User: What surface does this nanobody cover on its target, a DUF4494 domain-containing protein?
Target: MDEKFFVAKLTFSLPDENTGKMKKVREEKLVKGYSVTDVEAKVTEKYQNFTQDWRITAVSESKIDEVFQ
Starting nanobody: QVQLQESGGGLVQPGGSLRLSCAASGLTFSTYNMGWFRQAPGKEREFVAMIRAIGGTTDYADSVKGRFTISRDNGKNTVYLQMDSLKPEDTAVYYCAARAYYIGGSLSPERFDSWGQGTQVTVSS

The predicted pose of the binder on its target:
């Protein structure tokens, strides 16, 4: 069984570089996995020890099938 | 409907021990971070301990480290708090709380989605 590409969307509450006040930052991560649930767990494991507030807001399969480097 | 039910509270002398239990229903327990908070009269609810769904890693408030141990049994949908070397300042209503594993960051009460009714722990001579 081959892994597929998924896009995981997250929000973070991070301090603004200029003001220091908290702001909501949206990020998207390209993640290989077997399912939405698999990818959700992988992303959670990566961030679960972060002290700044975060949440996964969406995980969906991507049409991307290759990444060139 | 998520339901959390605490048990095991009571009256105990200083230096004594209690074990709290929290039975959970209406959720996929293995995907929830589970925690304990406490609230003394006239004070804000404060964090005590948390155990994560993935990896089982734990966090404790500084005031309870070395004395309290959180654990979970996913087969019984139950989280436990073993409280040893109890002090009068541990007197409070203890609340079980749950947060889906895909939510993280601060351990403040507003970041937790579900709460039990609480169980009273009284440490007194």
């Amino acid at each position: 069984m081959d892994e597929k590409f998924f896009v995981a969307k997250l929000t973070f509450s991070l301090p603004d570089e200029n003001t220091g006040k908290m702001k909501k930052v949206r990020e998207e991560k390209l993640v290989k996995g077997y399912s939405v649930t698999d990818v959700e767990a992988k992303v959670t494991e990566k961030y679960q020890n972060f002290t700044q507030d975060w949440r996964i807001t969406a995980v969906s399969e991507s049409k991307i099938d290759e990444v060139f480097q | 409907q998520v339901q959390l039910q605490e048990s095991g509270g009571g009256l105990v002398q200083p230096g004594g021990s209690l074990r709290l239990s929290c039975a959970a229903s209406g959720l996929t327990f293995s995907t929830y971070n589970m925690g304990w908070f406490r609230q003394a009269p006239g004070k804000e609810r404060e964090f005590v301990a948390m155990i994560r769904a993935i990896g089982g890693t734990t966090d404790y408030a500084d005031s309870v480290k070395g004395r309290f141990t959180i654990s979970r049994d996913n087969g019984k949908n139950t989280v436990y708090l073993q409280m040893d070397s109890l002090k009068p300042e541990d007197t409070a209503v203890y609340y079980c709380a749950a947060r889906a594993y895909y939510i993280g960051g601060s351990l403040s009460p507003e970041r937790f989605d579900s709460w039990g009714q609480g169980t009273q722990v009284t440490v007194s001579s």

Reply: It covers a helix face running from the target's Glu40 to Gln48, the following loop, and a strand from Trp54 to Ile56. The binder's CDR2 meets the helix, while CDR3 spans helix, loop and strand. Numbering is sequential along each chain. All structures and changes in binding here are computed, not measured.

User: With arginine in place of the binder's Gly105, is binding stronger or weaker?

Reply: Far weaker, by prediction. This CDR3 glycine skims target residues Phe50 to Trp54, and the variant has no reliable docked position. Arginine may be too bulky there.

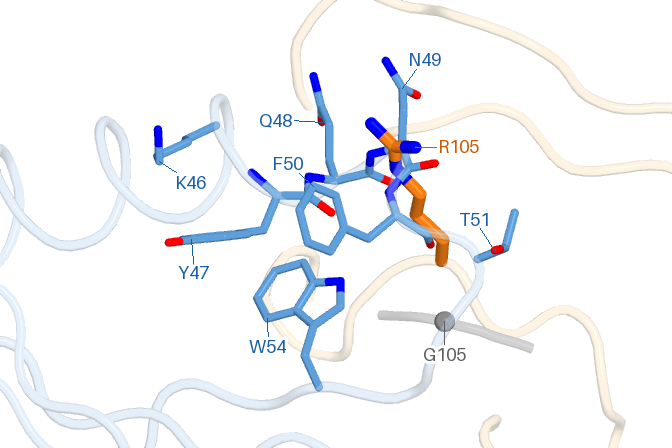
Arginine in place of Gly105, overlaid on the earlier pose near target Phe50 and Trp54, with old side chains gray, new ones orange and target residues blue. Dashes in these pictures mark polar contacts in a single prediction; the text follows the consensus of the predictions, so the two can differ.

User: Is the binder improved by proline in place of Gly105?

Reply: It appears not; predicted binding worsens sharply, and the model cannot place the binder confidently. Since a compact residue also fares badly, the loop may need glycine's backbone freedom.

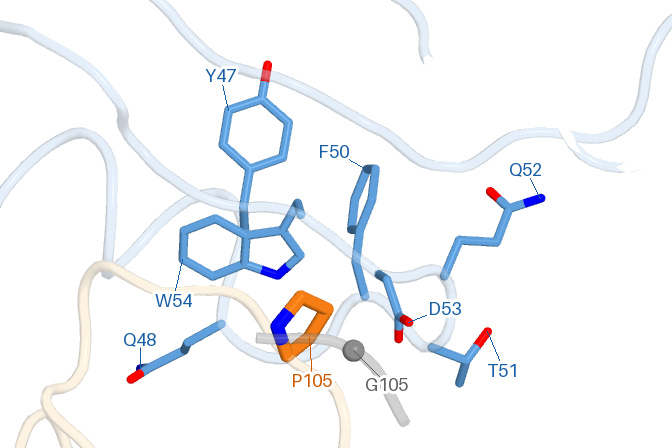
Proline in place of Gly105, overlaid on the earlier pose near target Phe50 and Asp53.

User: With glutamine in place of Ile103 and threonine in place of Asp113, how well does it bind?

Reply: Probably far less well, with an uncertain pose. In CDR3, Ile103 rests against the target's Arg55, while Asp113 has no lasting contact. Losing a nonpolar contact could matter, but neither substitution is isolated.

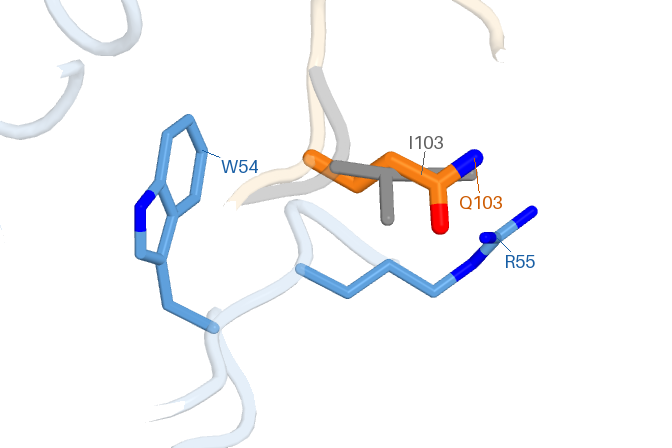
Glutamine in place of Ile103, beside target Trp54 and Arg55.

User: Would arginine in place of Tyr101 make the binder better?

Reply: Probably, yes. The CDR3 tyrosine hydrogen-bonds to the target's Glu40 and lies against it and Thr44. Arginine still touches both, reaches Ala41, and forms a salt bridge with Glu40. Pairing opposite charges plausibly explains the gain. This design becomes the reference, the one to build on and compare against.

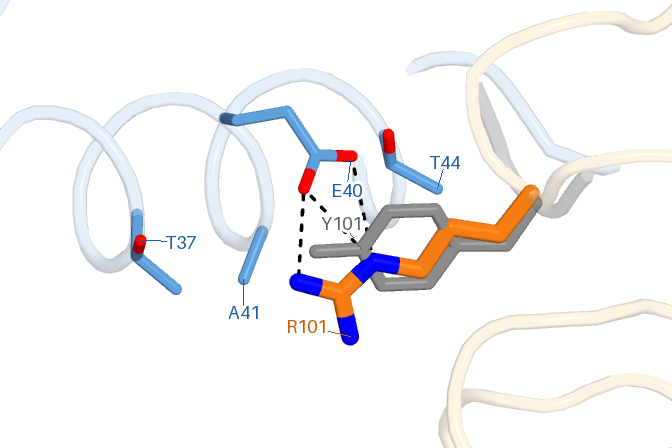
Arginine in place of Tyr101, beside target Glu40, Ala41 and Thr44.

User: Is a design with asparagine in place of Arg101 and histidine in place of Gly104 stronger or weaker?

Reply: Much weaker in the prediction, with no dependable pose. Asparagine cannot keep the salt bridge, and histidine adds bulk where CDR3's backbone hydrogen-bonds to that of the target's Trp54. Either could be responsible.

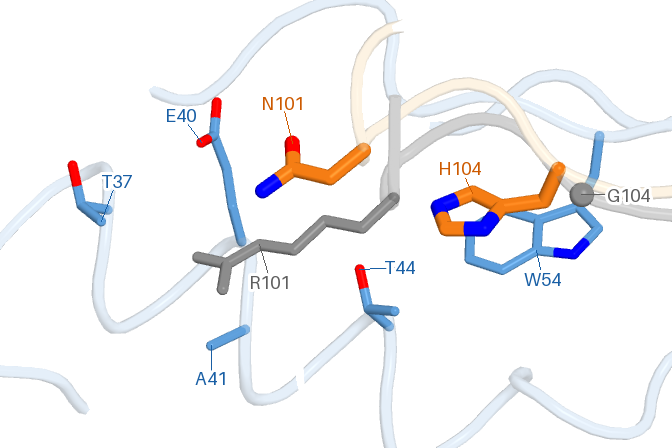
Asparagine in place of Arg101 and histidine in place of Gly104, near target Glu40 and Trp54.

User: Is it improved by methionine in place of Ile103, threonine in place of Gly105 and tyrosine in place of Arg111?

Reply: It appears not; predicted binding falls steeply and the docking is unresolved. CDR3's Arg111 forms a salt bridge with the target's Asp53 and a hydrogen bond to the Trp54 backbone. Tyrosine gives up that charge, though the other substitutions could also hurt.

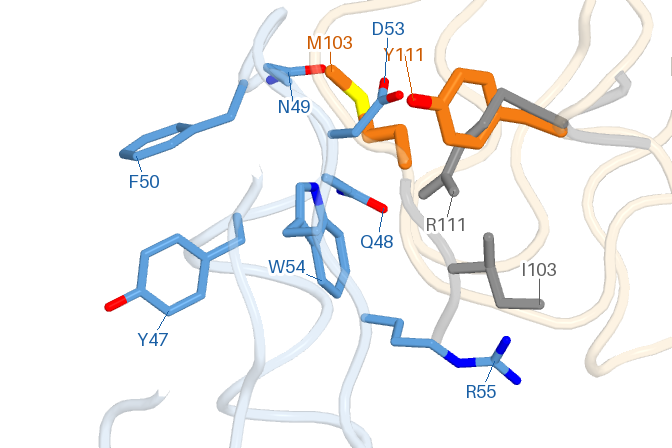
Tyrosine in place of Arg111 and methionine in place of Ile103, overlaid on the earlier pose near target Asp53 and Arg55.

User: With tryptophan in place of Tyr102, how well does it bind?

Reply: Probably far less well. This CDR3 tyrosine nestles against the target's Glu40 and Ile56, pairing backbones with Ile56. The variant finds no convincing pose, so the loop as it stands may not accommodate the larger ring.

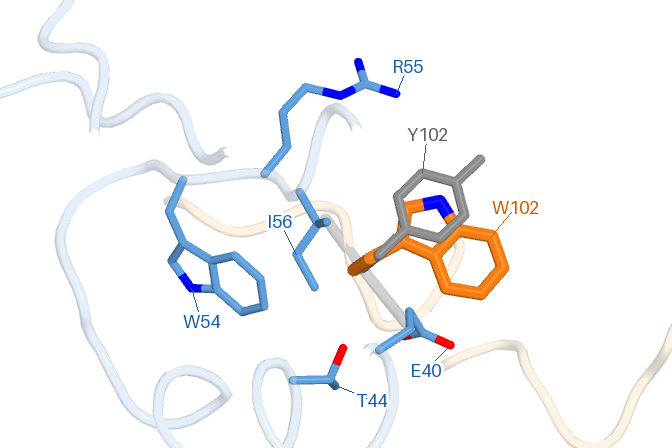
Tryptophan in place of Tyr102, overlaid on the earlier pose near target Glu40 and Ile56.

User: Would histidine in place of Arg52 make it better?

Reply: Probably not; predicted binding looks unchanged. This CDR2 arginine leans on the target's Gln48 and hydrogen-bonds to its backbone. Histidine keeps the close contact without the bond, which therefore seems dispensable. The reference retains arginine.

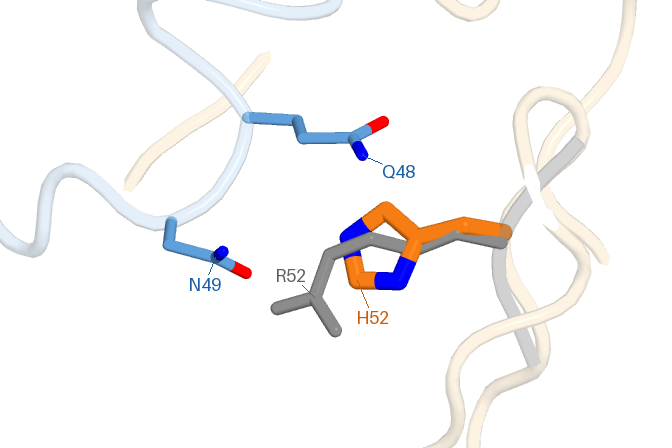
Histidine in place of Arg52, beside target Gln48 and Asn49.

User: With arginine in place of Thr31 and phenylalanine in place of Tyr102, is it stronger or weaker?

Reply: Stronger, as modelled. In CDR1, Thr31 has no steady contact, and arginine only grazes the target's Thr37. Phenylalanine preserves tyrosine's contacts with Glu40 and Ile56, suggesting the hydroxyl is unnecessary. The binder's Arg101 loses touch with Ala41. These contacts don't explain the gain or single out either substitution. Both enter the reference.

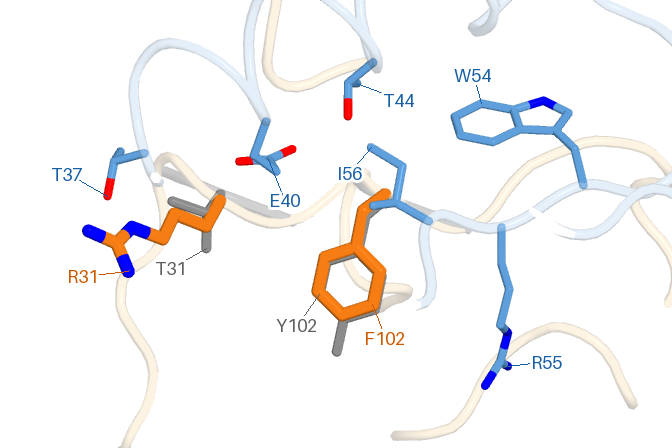
Arginine in place of Thr31 and phenylalanine in place of Tyr102, near target Thr37, Glu40 and Ile56.

User: Is the binder improved by valine in place of Arg52?

Reply: It appears not; predicted binding is much worse. Valine loses the hydrogen bond and scarcely reaches the target's Gln48. Histidine manages without that bond, so the lost side-chain contact is the likelier cause.

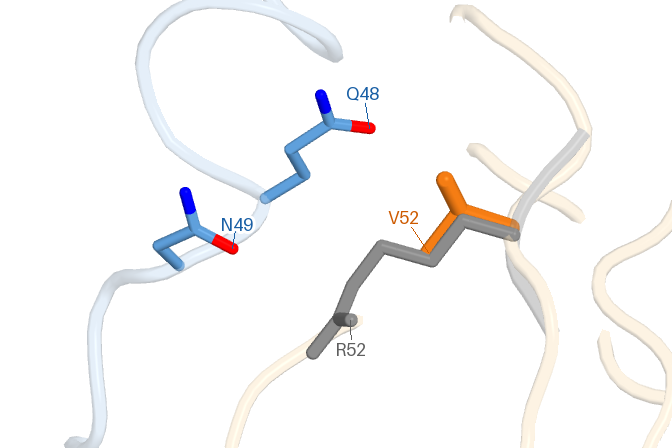
Valine in place of Arg52, near target Gln48 and Asn49.

User: With histidine in place of Gly104 alone, how well does it bind?

Reply: Probably far less well, with no trustworthy pose even though Arg101 remains. A side chain here may obstruct the close backbone approach to the target's Trp54.

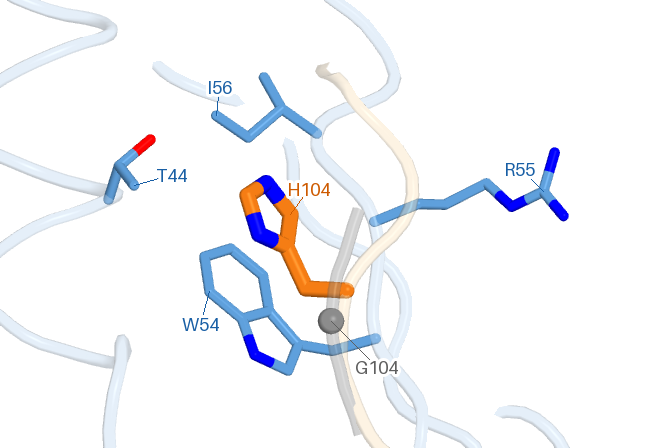
Histidine in place of Gly104, near target Trp54 and Arg55.

User: Would tryptophan in place of Phe102 and histidine in place of Ser106 make it better?

Reply: Probably not; it looks far worse, and its placement is uncertain. CDR3's Ser106 hydrogen-bonds to the target's Asp53 through both backbone and side chain. Both substitutions add bulk, and the loss echoes the earlier tryptophan design, but their effects cannot be separated.

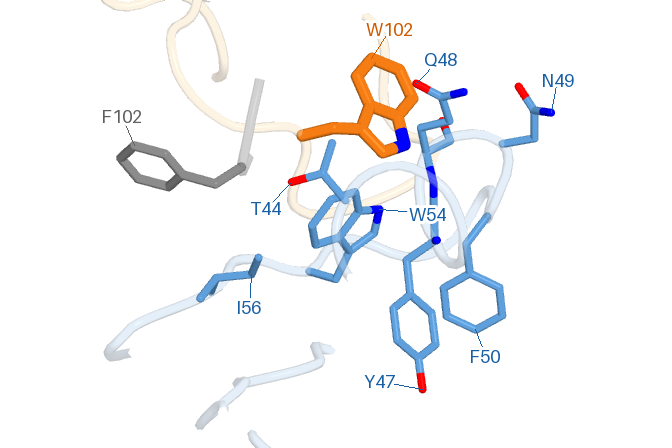
Tryptophan in place of Phe102, overlaid on the earlier pose near target Trp54 and Ile56.

User: With tyrosine in place of Leu107, is it stronger or weaker?

Reply: Far weaker, by prediction, with no settled pose. Leu107 makes no consistent target contact, so the contacts offer no explanation. It may support CDR3's shape.

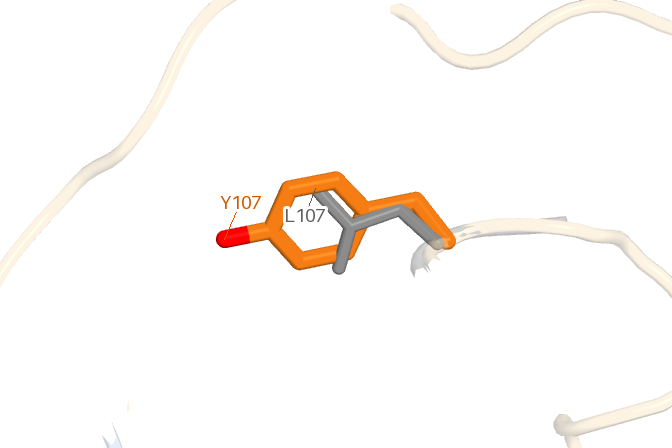
Tyrosine in place of Leu107, overlaid on the earlier pose, with no target residue close enough to draw.

User: Is it improved by valine in place of Ile54, serine in place of Arg101 and serine in place of Gly104?

Reply: It appears not; predicted binding drops heavily and the pose becomes doubtful. CDR2's Ile54 sits against the target's Ala41, Thr44 and Glu45, and its backbone hydrogen-bonds to Gln48. Valine shortens that side chain, while the serines remove the Glu40 salt bridge and may crowd the strand. Any could contribute.

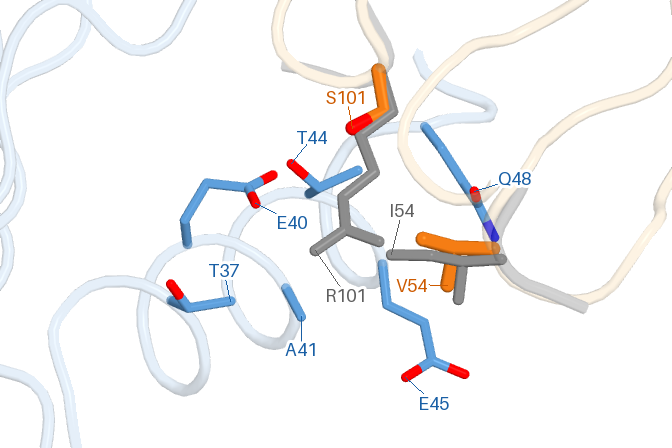
Valine in place of Ile54 and serine in place of Arg101, overlaid on the earlier pose near target Glu40, Ala41 and Thr44.

User: With tyrosine in place of Arg52, methionine in place of Gly104 and glutamine in place of Gly105, how well does it bind?

Reply: Probably far less well, and no clear docking emerges. Replacing the glycines beside the target's loop and strand could suffice, so this says little about tyrosine against Gln48.

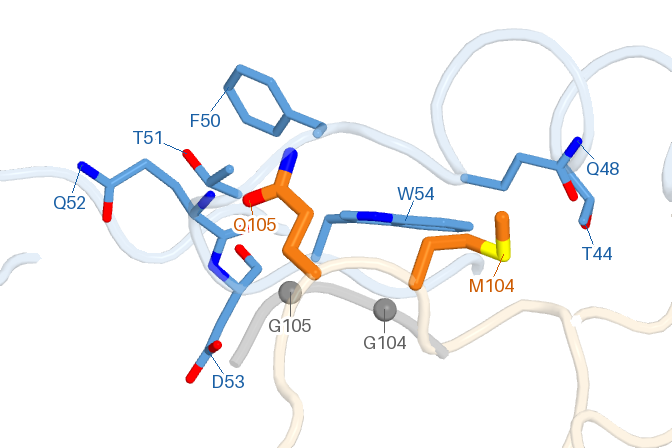
Methionine in place of Gly104 and glutamine in place of Gly105, overlaid on the earlier pose near target Asp53 and Trp54.

User: Would proline in place of Ala100, tryptophan in place of Phe102 and histidine in place of Ser106 make it better?

Reply: Probably, yes. Tryptophan keeps the contacts with the target's Glu40 and Ile56, including the backbone pairing. Histidine retains both hydrogen bonds to Asp53 and also presses against it. That pair fares badly on the same reference without proline, so proline makes the difference, although neither it nor alanine steadily touches the target. It may hold CDR3 in a shape that fits the larger rings. All three carry forward.

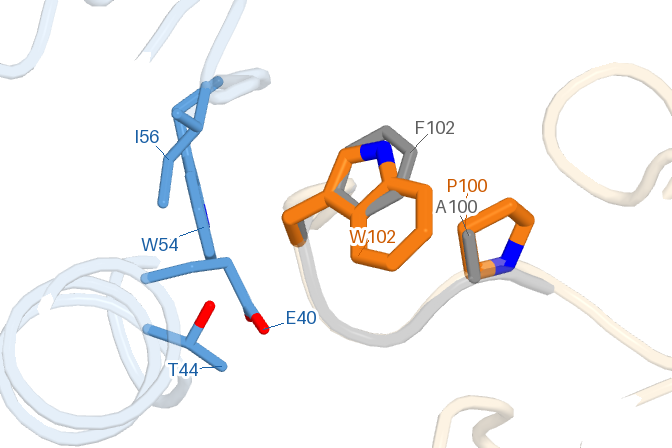
Proline in place of Ala100 and tryptophan in place of Phe102, near target Glu40 and Ile56.

User: Which design is best overall?

Reply: That last one, with Arg31, Pro100, Arg101, Trp102 and His106. Its modelled interface is confident, and it is predicted to bind far better than the start.
Final nanobody: QVQLQESGGGLVQPGGSLRLSCAASGLTFSRYNMGWFRQAPGKEREFVAMIRAIGGTTDYADSVKGRFTISRDNGKNTVYLQMDSLKPEDTAVYYCAARPRWIGGHLSPERFDSWGQGTQVTVSS

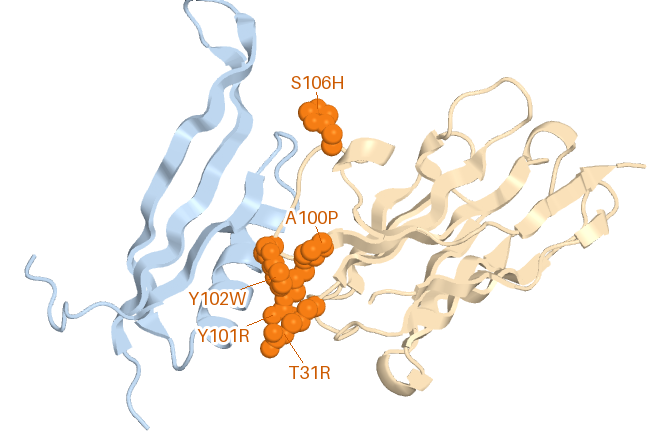
The final complex, target pale blue and binder pale orange, with side chains that differ from the start as orange spheres.

User: What does this target want from a binder?

Reply: The predictions favor positive charges facing its acidic residues: binder Arg101 at Glu40 and Arg111 at Asp53. Along the helix, they favor a side chain at binder position 52 that reaches Gln48, such as arginine or histidine, with nonpolar Ile54 nearby.

The target's strand takes backbone hydrogen bonds from an aromatic residue at 102 and from Gly104, while Ile103 covers Arg55 and position 106 hydrogen-bonds to Asp53. The roles of the binder's Ile54, Ile103 and Arg111 rest on contacts, since none is changed alone.

The predictions argue against replacing Gly104 or Gly105, against valine at 52 or tyrosine at 107, and against tryptophan at 102, with or without His106, unless Pro100 is present.